Engineer: The target is ribosome-binding factor A from the Parcubacteria group: MQFQRILRVNELLRKELSRIVLESVELPESVFVTIAQAVSSPDLQHAKIYVTIIPEERSQQALAVLSKNIFEIQQKLNKRLVMRPIPKIEFVMI

The starting nanobody, numbered sequentially, is: QVQLVESGGRLVQTGGSLRLSCAASGDVSSIKFVGWFRQAPGKEREFVAAIIRSDGTTYYADSVAGRFTISRDNAKNTVALQMNSLKPEDTAIYYCAAVLRRLKSNVFAYWGQGTQVTVSS

Structure prediction before any mutation:
Amino acid sequence: MQFQRILRVNELLRKELSRIVLESVELPESVFVTIAQAVSSPDLQHAKIYVTIIPEERSQQALAVLSKNIFEIQQKLNKRLVMRPIPKIEFVMI
Amino acid sequence: QVQLVESGGRLVQTGGSLRLSCAASGDVSSIKFVGWFRQAPGKEREFVAAIIRSDGTTYYADSVAGRFTISRDNAKNTVALQMNSLKPEDTAIYYCAAVLRRLKSNVFAYWGQGTQVTVSS
Repeated sequence: MQFQRILRVNELLRKELSRIVLESVELPESVFVTIAQAVSSPDLQHAKIYVTIIPEERSQQALAVLSKNIFEIQQKLNKRLVMRPIPKIEFVMI
Repeated sequence: QVQLVESGGRLVQTGGSLRLSCAASGDVSSIKFVGWFRQAPGKEREFVAAIIRSDGTTYYADSVAGRFTISRDNAKNTVALQMNSLKPEDTAIYYCAAVLRRLKSNVFAYWGQGTQVTVSS
């Protein structure tokens, strides 16, 4: 049951963070972001958010923008989710 | 909102060809980009190809460049993925995904349910 909860949380993070980034994070028109996977720790305190960025030559720039905005992104995530704890997120290149 | 439905996945032989289709419904005028992604068992979802709805500009992953072609039919609100020279490593669930034009960044946030492609040796 706890493993199934972690999988449901990971999918929820992927979906909600996709919407938050789409709505709130300014990125160049030529840059495409996909949140490919979320991986939460067993205690749900932390999550790595694996992203794919296209084109590859812009990937470090886009990752830097996501990471620069991480406090605001985290606050929006916290407002959208009713669960507790809410994992502290970190964006990571796939 | 936007709904995406994939079709066309099936079993094919190595070296064969297959055409996938993605039908969009709902607020289709808001779609800016349509893309194809794939996920093999135990692996992360990976980018395959994308097309800009308005001008037809295409993007391809290196692993499929020259073998796969993405195309659009705006009148029918469909996007196709023509897959040629298929290899066993192309076996995956293929997902259609969309980016909407009224938002701050290009994020593939709307997804279909997927269609299975299996390439046998």

Analyst: All structures and effects here are computed predictions of the interface, not measurements.

Engineer: What is the expected effect of Ile52→Lys in the binder's CDR2?

Analyst: It is expected to enhance binding. Ile52 has no stable contact, whereas lysine forms a salt bridge with the target's loop residue Glu29. That charge pairing probably outweighs the hydrogen bond lost between binder Asn106 and target Val31. This becomes the parent.

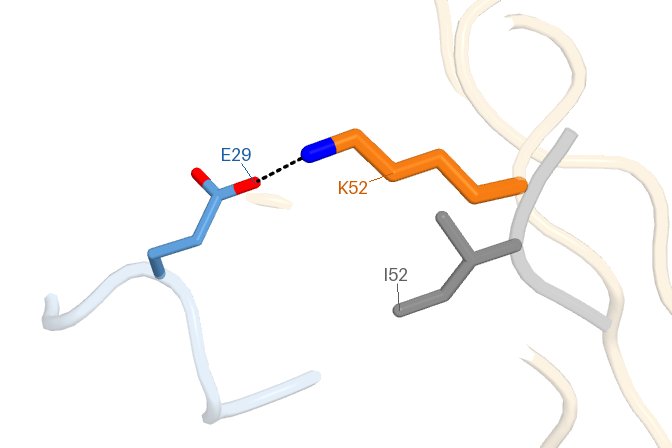
Ile52→Lys near target Glu29, with the old side chain gray, the new one orange and target residues blue. Dashes in these pictures mark polar contacts in a single prediction; the text follows the consensus of the predictions, so the two can differ.

Engineer: Do Lys104→Arg and Asn106→Phe in CDR3 make the binder stick better?

Analyst: No, predicted binding is far worse, with no reliable pose. In the parent, Lys104 makes backbone hydrogen bonds to target Leu22 and Leu27, and Asn106 bonds to the backbone of target Glu29. Phenylalanine's side chain cannot do that, but neither mutation can be blamed individually.

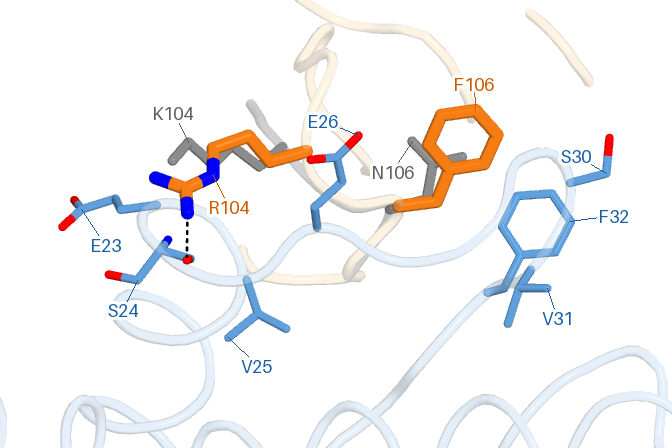
Lys104→Arg and Asn106→Phe with target Glu23 to Glu26 and Ser30 to Phe32.

Engineer: How would binding shift with Lys104→Arg, Asn106→Phe and Ala109→Leu?

Analyst: It would probably weaken sharply, again without a dependable model. Ala109 rests against Ser18 in the target's helix, and leucine's extra bulk does not rescue the other mutations. The parent stays.

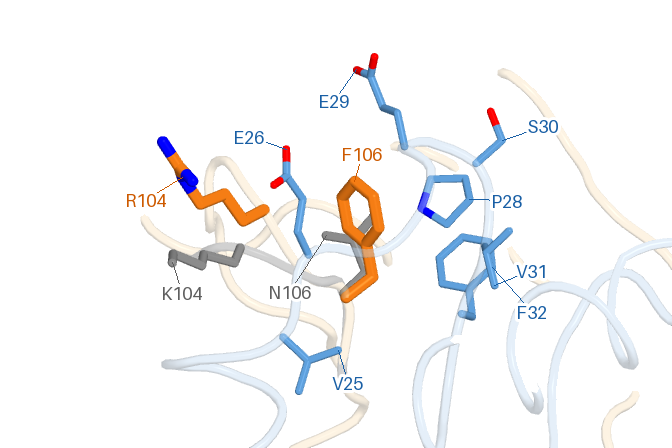
Asn106→Phe and Lys104→Arg with target Val25, Glu26 and Pro28 to Phe32.

Engineer: What should Leu103→Tyr, Ser105→Tyr and Val107→Ile do?

Analyst: They are expected to diminish binding greatly, and the placement becomes uncertain. All enlarge CDR3 side chains that lie against the target: Leu103 at Leu22 and Glu23, Ser105 at Val21 and Val25, and Val107 at Ser18, Val21, Leu22 and Val33. Crowding is a plausible cause.

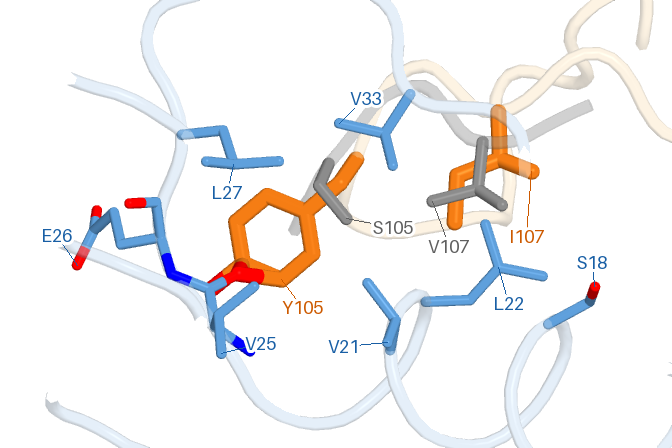
Ser105→Tyr and Val107→Ile with target Ser18, Val21, Leu22, Val25 to Leu27 and Val33.

Engineer: Does Tyr59→Asp with Ser105→Lys improve binding?

Analyst: No, the prediction is much worse and gives no trustworthy complex. Aspartate removes the CDR2 ring that touches target Phe32. Lysine replaces a small hydroxyl-bearing side chain that hydrogen-bonds to the backbone of target Val21 and Val25. Either could be costly.

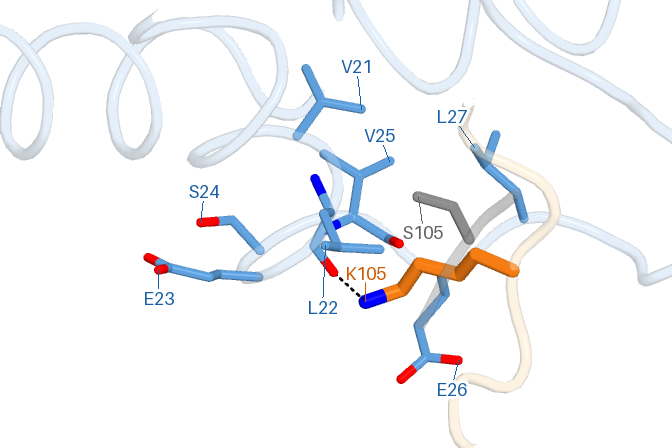
Ser105→Lys with target Val21 to Leu27.

Engineer: How would binding respond to Phe33→Ser in CDR1?

Analyst: It would probably not shift. Serine still touches target Phe32, and binder Lys52 and Val99 now join it, while Lys52's salt bridge and Ala109's contact are among the losses. The ring seems dispensable, but the parent keeps Phe33.

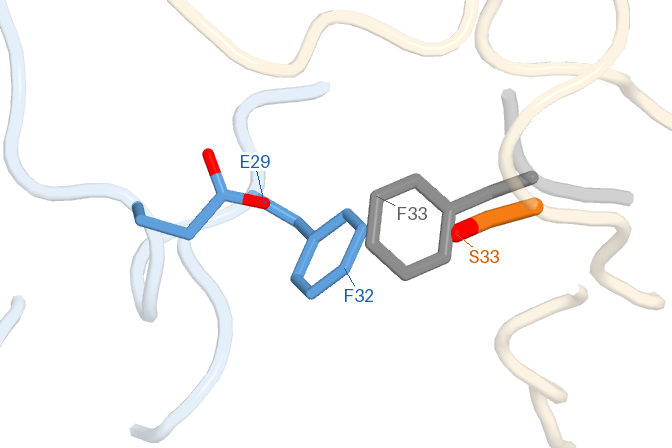
Phe33→Ser with target Glu29 and Phe32.

Engineer: What is expected from Ser105→Glu and Tyr110→Gln?

Analyst: Much diminished binding is predicted, with no convincing pose. Tyr110 only grazes target Arg19, so I suspect position 105 more. Glutamate is larger than serine and normally cannot donate a hydrogen bond to a backbone carbonyl.

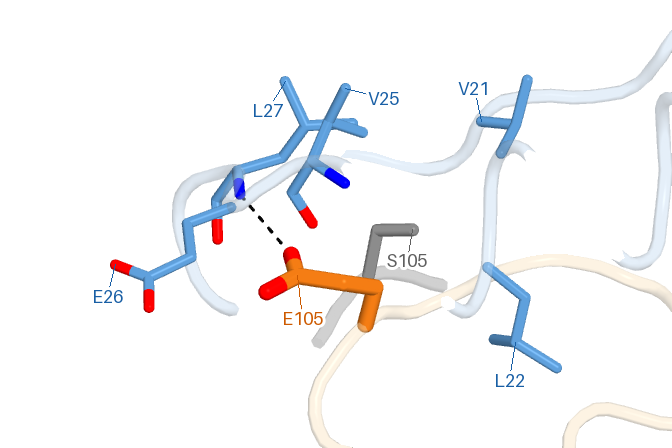
Ser105→Glu with target Val21, Leu22 and Val25 to Leu27.

Engineer: Do Lys32→His and Lys104→Arg help the binder hold on?

Analyst: Yes, predicted binding improves. His32 in CDR1 trades lysine's salt bridge with target Glu29 for a hydrogen bond. Arg104 keeps its backbone bonds, extends its packing to target Val25 and Glu26, and forms a salt bridge with Glu26. Binder Arg102 also engages target Glu26, Leu27 and Glu29, though Leu103 and Ser105 lose contacts with target Leu22. Positive charge appears to suit this acidic loop. Both mutations enter the parent.

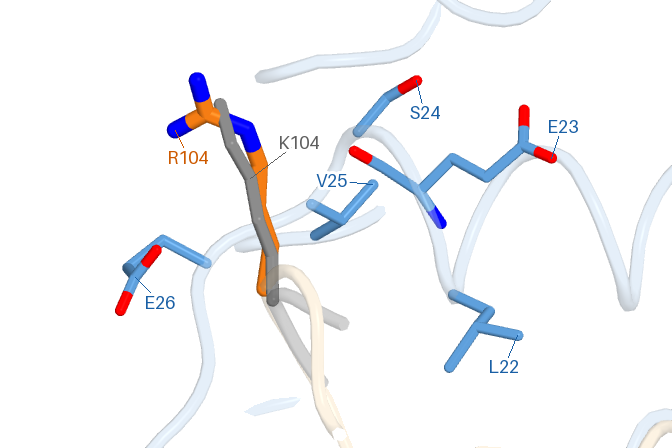
Lys104→Arg with target Leu22 to Glu26.

Engineer: How would Ser105→Ile alone shift binding?

Analyst: It would likely weaken drastically, leaving no credible pose. Serine sits against target Leu27 while bonding to the backbone of Val21 and Val25. Isoleucine adds branched bulk and removes the hydroxyl, suggesting that this site needs a small hydrogen-bond donor.

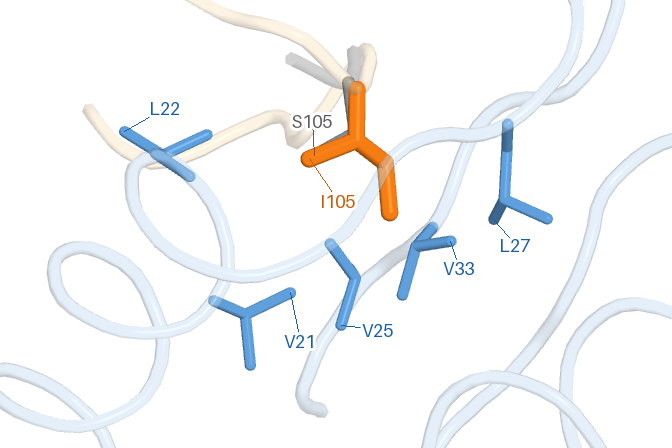
Ser105→Ile with target Val21, Leu22, Val25, Leu27 and Val33.

Engineer: What is the expected effect of Phe33→Ala, Leu103→Gln and Asn106→Phe?

Analyst: They are expected to enhance binding greatly. Phe106 gives up asparagine's hydrogen bond to target Glu29 but lies against Glu29 and Phe32, keeping the backbone pairing with target Val33. Gln103 adds target Leu22 to its Glu23 contact. Ala33 still touches target Phe32, now joined by binder His32 and Lys52, which lose their polar links to Glu29. Binder Tyr59 also reaches target Ile54. All three mutations are carried forward.

Engineer: Why does Phe106 with Arg104 fare differently than before?

Analyst: Perhaps shrinking binder residue 33 makes room for a new ring around target Phe32. Positions 32 and 103 also differ from those earlier rounds, so that remains an inference.

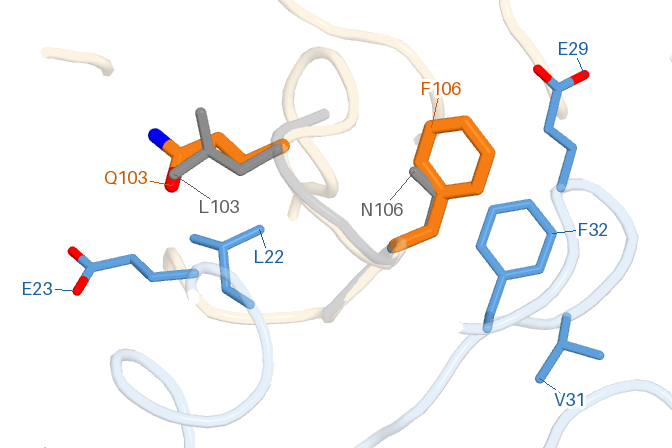
Asn106→Phe and Leu103→Gln with target Leu22, Glu23, Glu29, Val31 and Phe32.

Engineer: Do Ser105→Gly, Phe106→Lys and Phe108→Leu make it stick better?

Analyst: No, predicted binding is far worse, and no pose is reliable. They remove serine's hydroxyl and both CDR3 rings touching target Phe32, including Phe108's, which also meets target Thr34. Their separate costs are unknown.

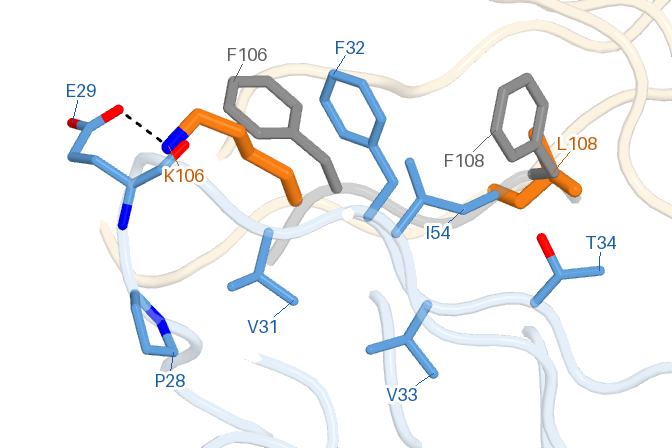
Phe108→Leu and Phe106→Lys with target Pro28, Glu29, Val31 to Thr34 and Ile54.

Engineer: How would binding move with Arg102→Glu and Arg104→Phe?

Analyst: It would likely weaken a great deal. Arg102 forms salt bridges with target Glu26 and Glu29, whereas glutamate makes no lasting contact. Phe104 preserves the backbone bonds and packing of Arg104, whose own salt bridge is already absent in this parent. That points toward the charge reversal at 102, without isolating it.

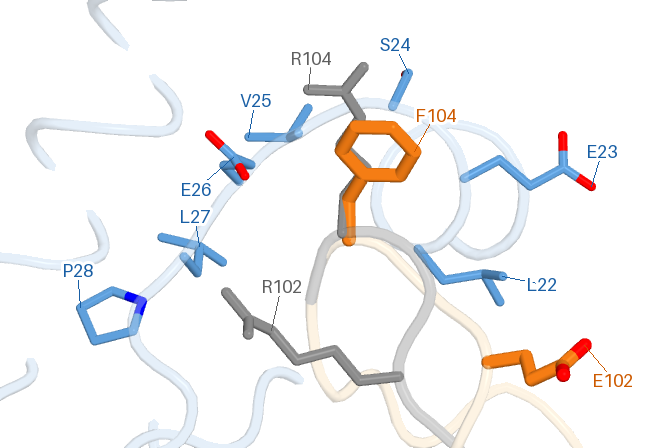
Arg104→Phe and Arg102→Glu with target Leu22 to Pro28.

Engineer: What should Tyr59→Phe do?

Analyst: It is expected to diminish binding severely, with the pose left in doubt. Tyr59 lies against the target's strand residues Phe32 and Ile54, and phenylalanine lacks only its hydroxyl. The contacts don't explain so large a loss.

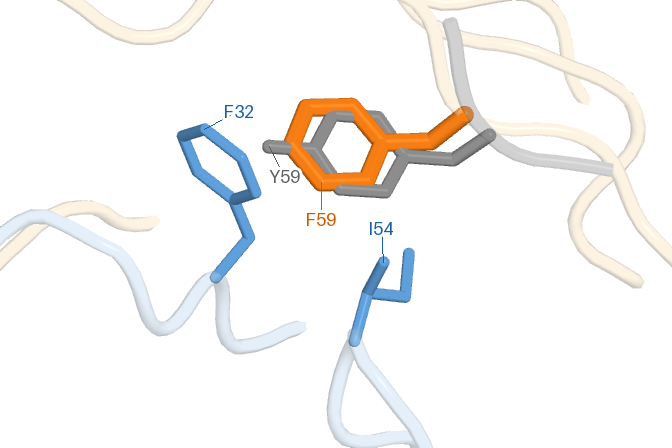
Tyr59→Phe with target Phe32 and Ile54.

Engineer: Do Tyr59→Ile, Phe108→His and Ala109→His improve binding?

Analyst: No, it is predicted to be much worse, without a settled pose. Isoleucine removes one ring beside target Phe32, and His108 makes another more polar. His109 adds bulk where alanine makes a backbone hydrogen bond with target Arg19. Any of them could contribute.

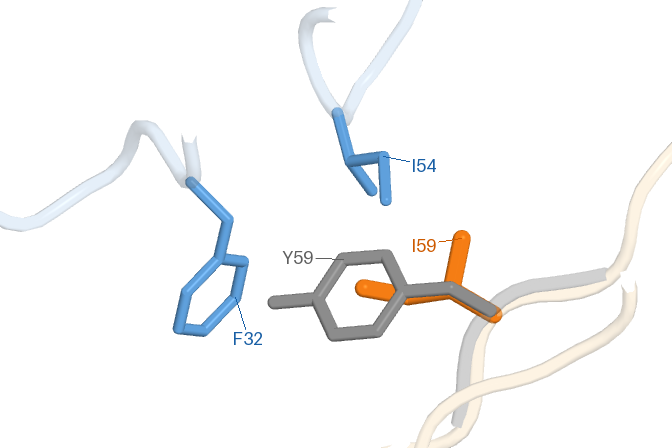
Tyr59→Ile, laid onto the earlier design's pose, with target Phe32 and Ile54.

Engineer: How would Val107→Ile by itself shift binding?

Analyst: It would probably weaken sharply, with no dependable placement. Val107 nestles between the target's helix, at Ser18, Val21 and Leu22, and its strand, at Val33. Isoleucine is also hydrophobic, so the pocket may simply lack room for another carbon.

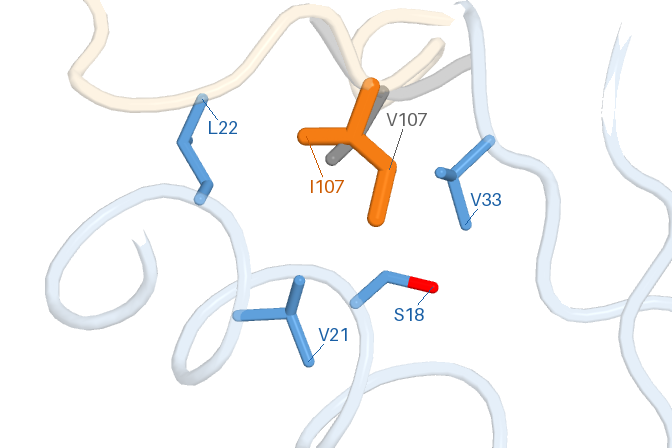
Val107→Ile with target Ser18, Val21, Leu22 and Val33.

Engineer: What is expected of Ala33→Met and Ser105→Gly?

Analyst: Greatly diminished binding is predicted, and the complex is uncertain. Methionine might crowd the cluster around target Phe32. Glycine fits almost anywhere, but it lacks serine's hydroxyl and may loosen CDR3.

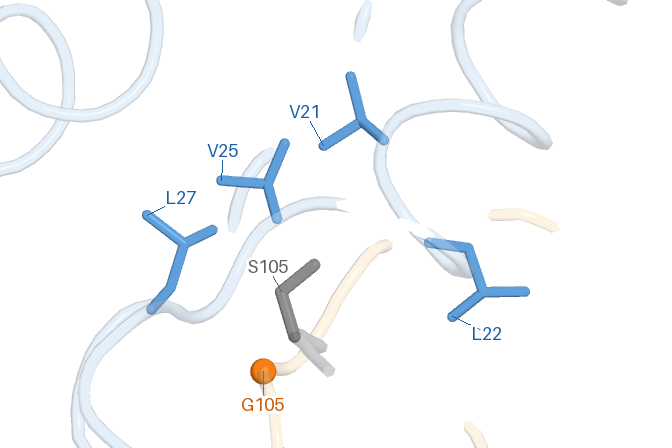
Ser105→Gly with target Val21, Leu22, Val25 and Leu27.

Engineer: Do Ser105→Ala, Phe106→Trp and Ala109→Val make the binder stick better?

Analyst: No, predicted binding is far worse. Trp106 gains a hydrogen bond to target Glu29's backbone and contact with Val31. However, Ala105 loses the bonds to target Val21 and Val25, and Val109 swaps the Arg19 bond for contact with target Leu22. The lost hydrogen bonds may outweigh the added packing, so the parent stands.

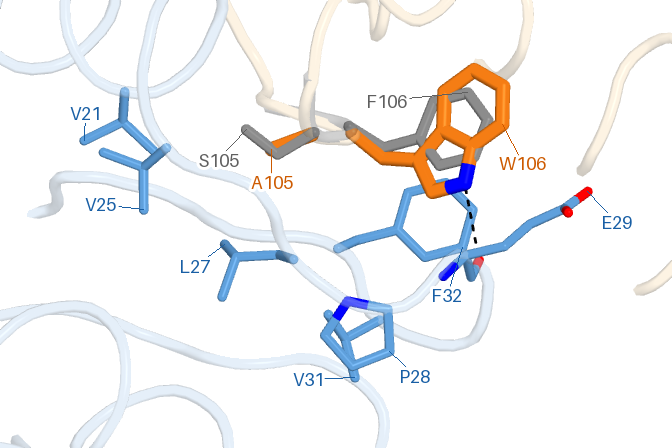
Phe106→Trp and Ser105→Ala with target Val21, Val25, Leu27 to Glu29, Val31 and Phe32.

Engineer: Which design is best overall?

Analyst: The one carrying Lys32→His, Phe33→Ala, Ile52→Lys, Leu103→Gln, Lys104→Arg and Asn106→Phe. It has a confidently modelled interface and is predicted to bind far better than the start.

Its sequence is: QVQLVESGGRLVQTGGSLRLSCAASGDVSSIHAVGWFRQAPGKEREFVAAIKRSDGTTYYADSVAGRFTISRDNAKNTVALQMNSLKPEDTAIYYCAAVLRRQRSFVFAYWGQGTQVTVSS

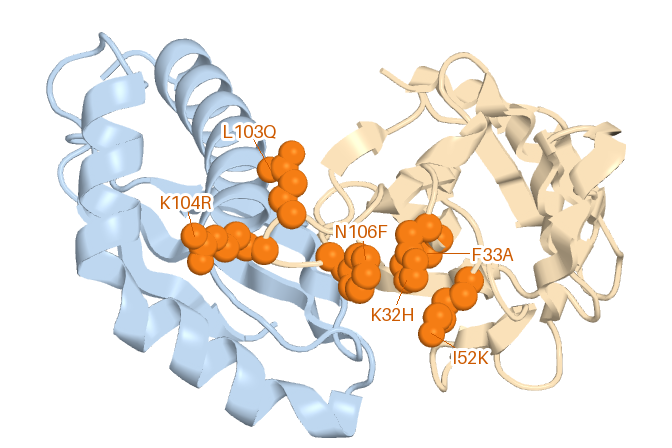
The final complex, with the target pale blue, the binder pale orange and side chains that differ from the start as orange spheres.

Engineer: What does this target want from a binder?

Analyst: The predictions favor a CDR3 that grips the target's backbone: binder 104 pairs with Leu22 and Leu27, while 106 and 108 pair with Val33. They favor serine at binder 105 for its hydrogen bonds, valine at 107 for its snug fit, and positive charge, especially Arg102, facing target Glu26 and Glu29.

Around target Phe32, they favor binder Tyr59, Phe106 and Phe108 with a small residue at 33, although Phe106 helps only as part of a combination. Framework Phe37 and Trp111 cover target Thr34, and Phe47 meets target Ile54, but these are never varied.

They disfavor replacing binder Ser105 or Tyr59, enlarging Val107 and, less certainly, enlarging Ala109 or placing negative charge at 102. Even conservative mutations at 59 and 107 carry a large predicted cost.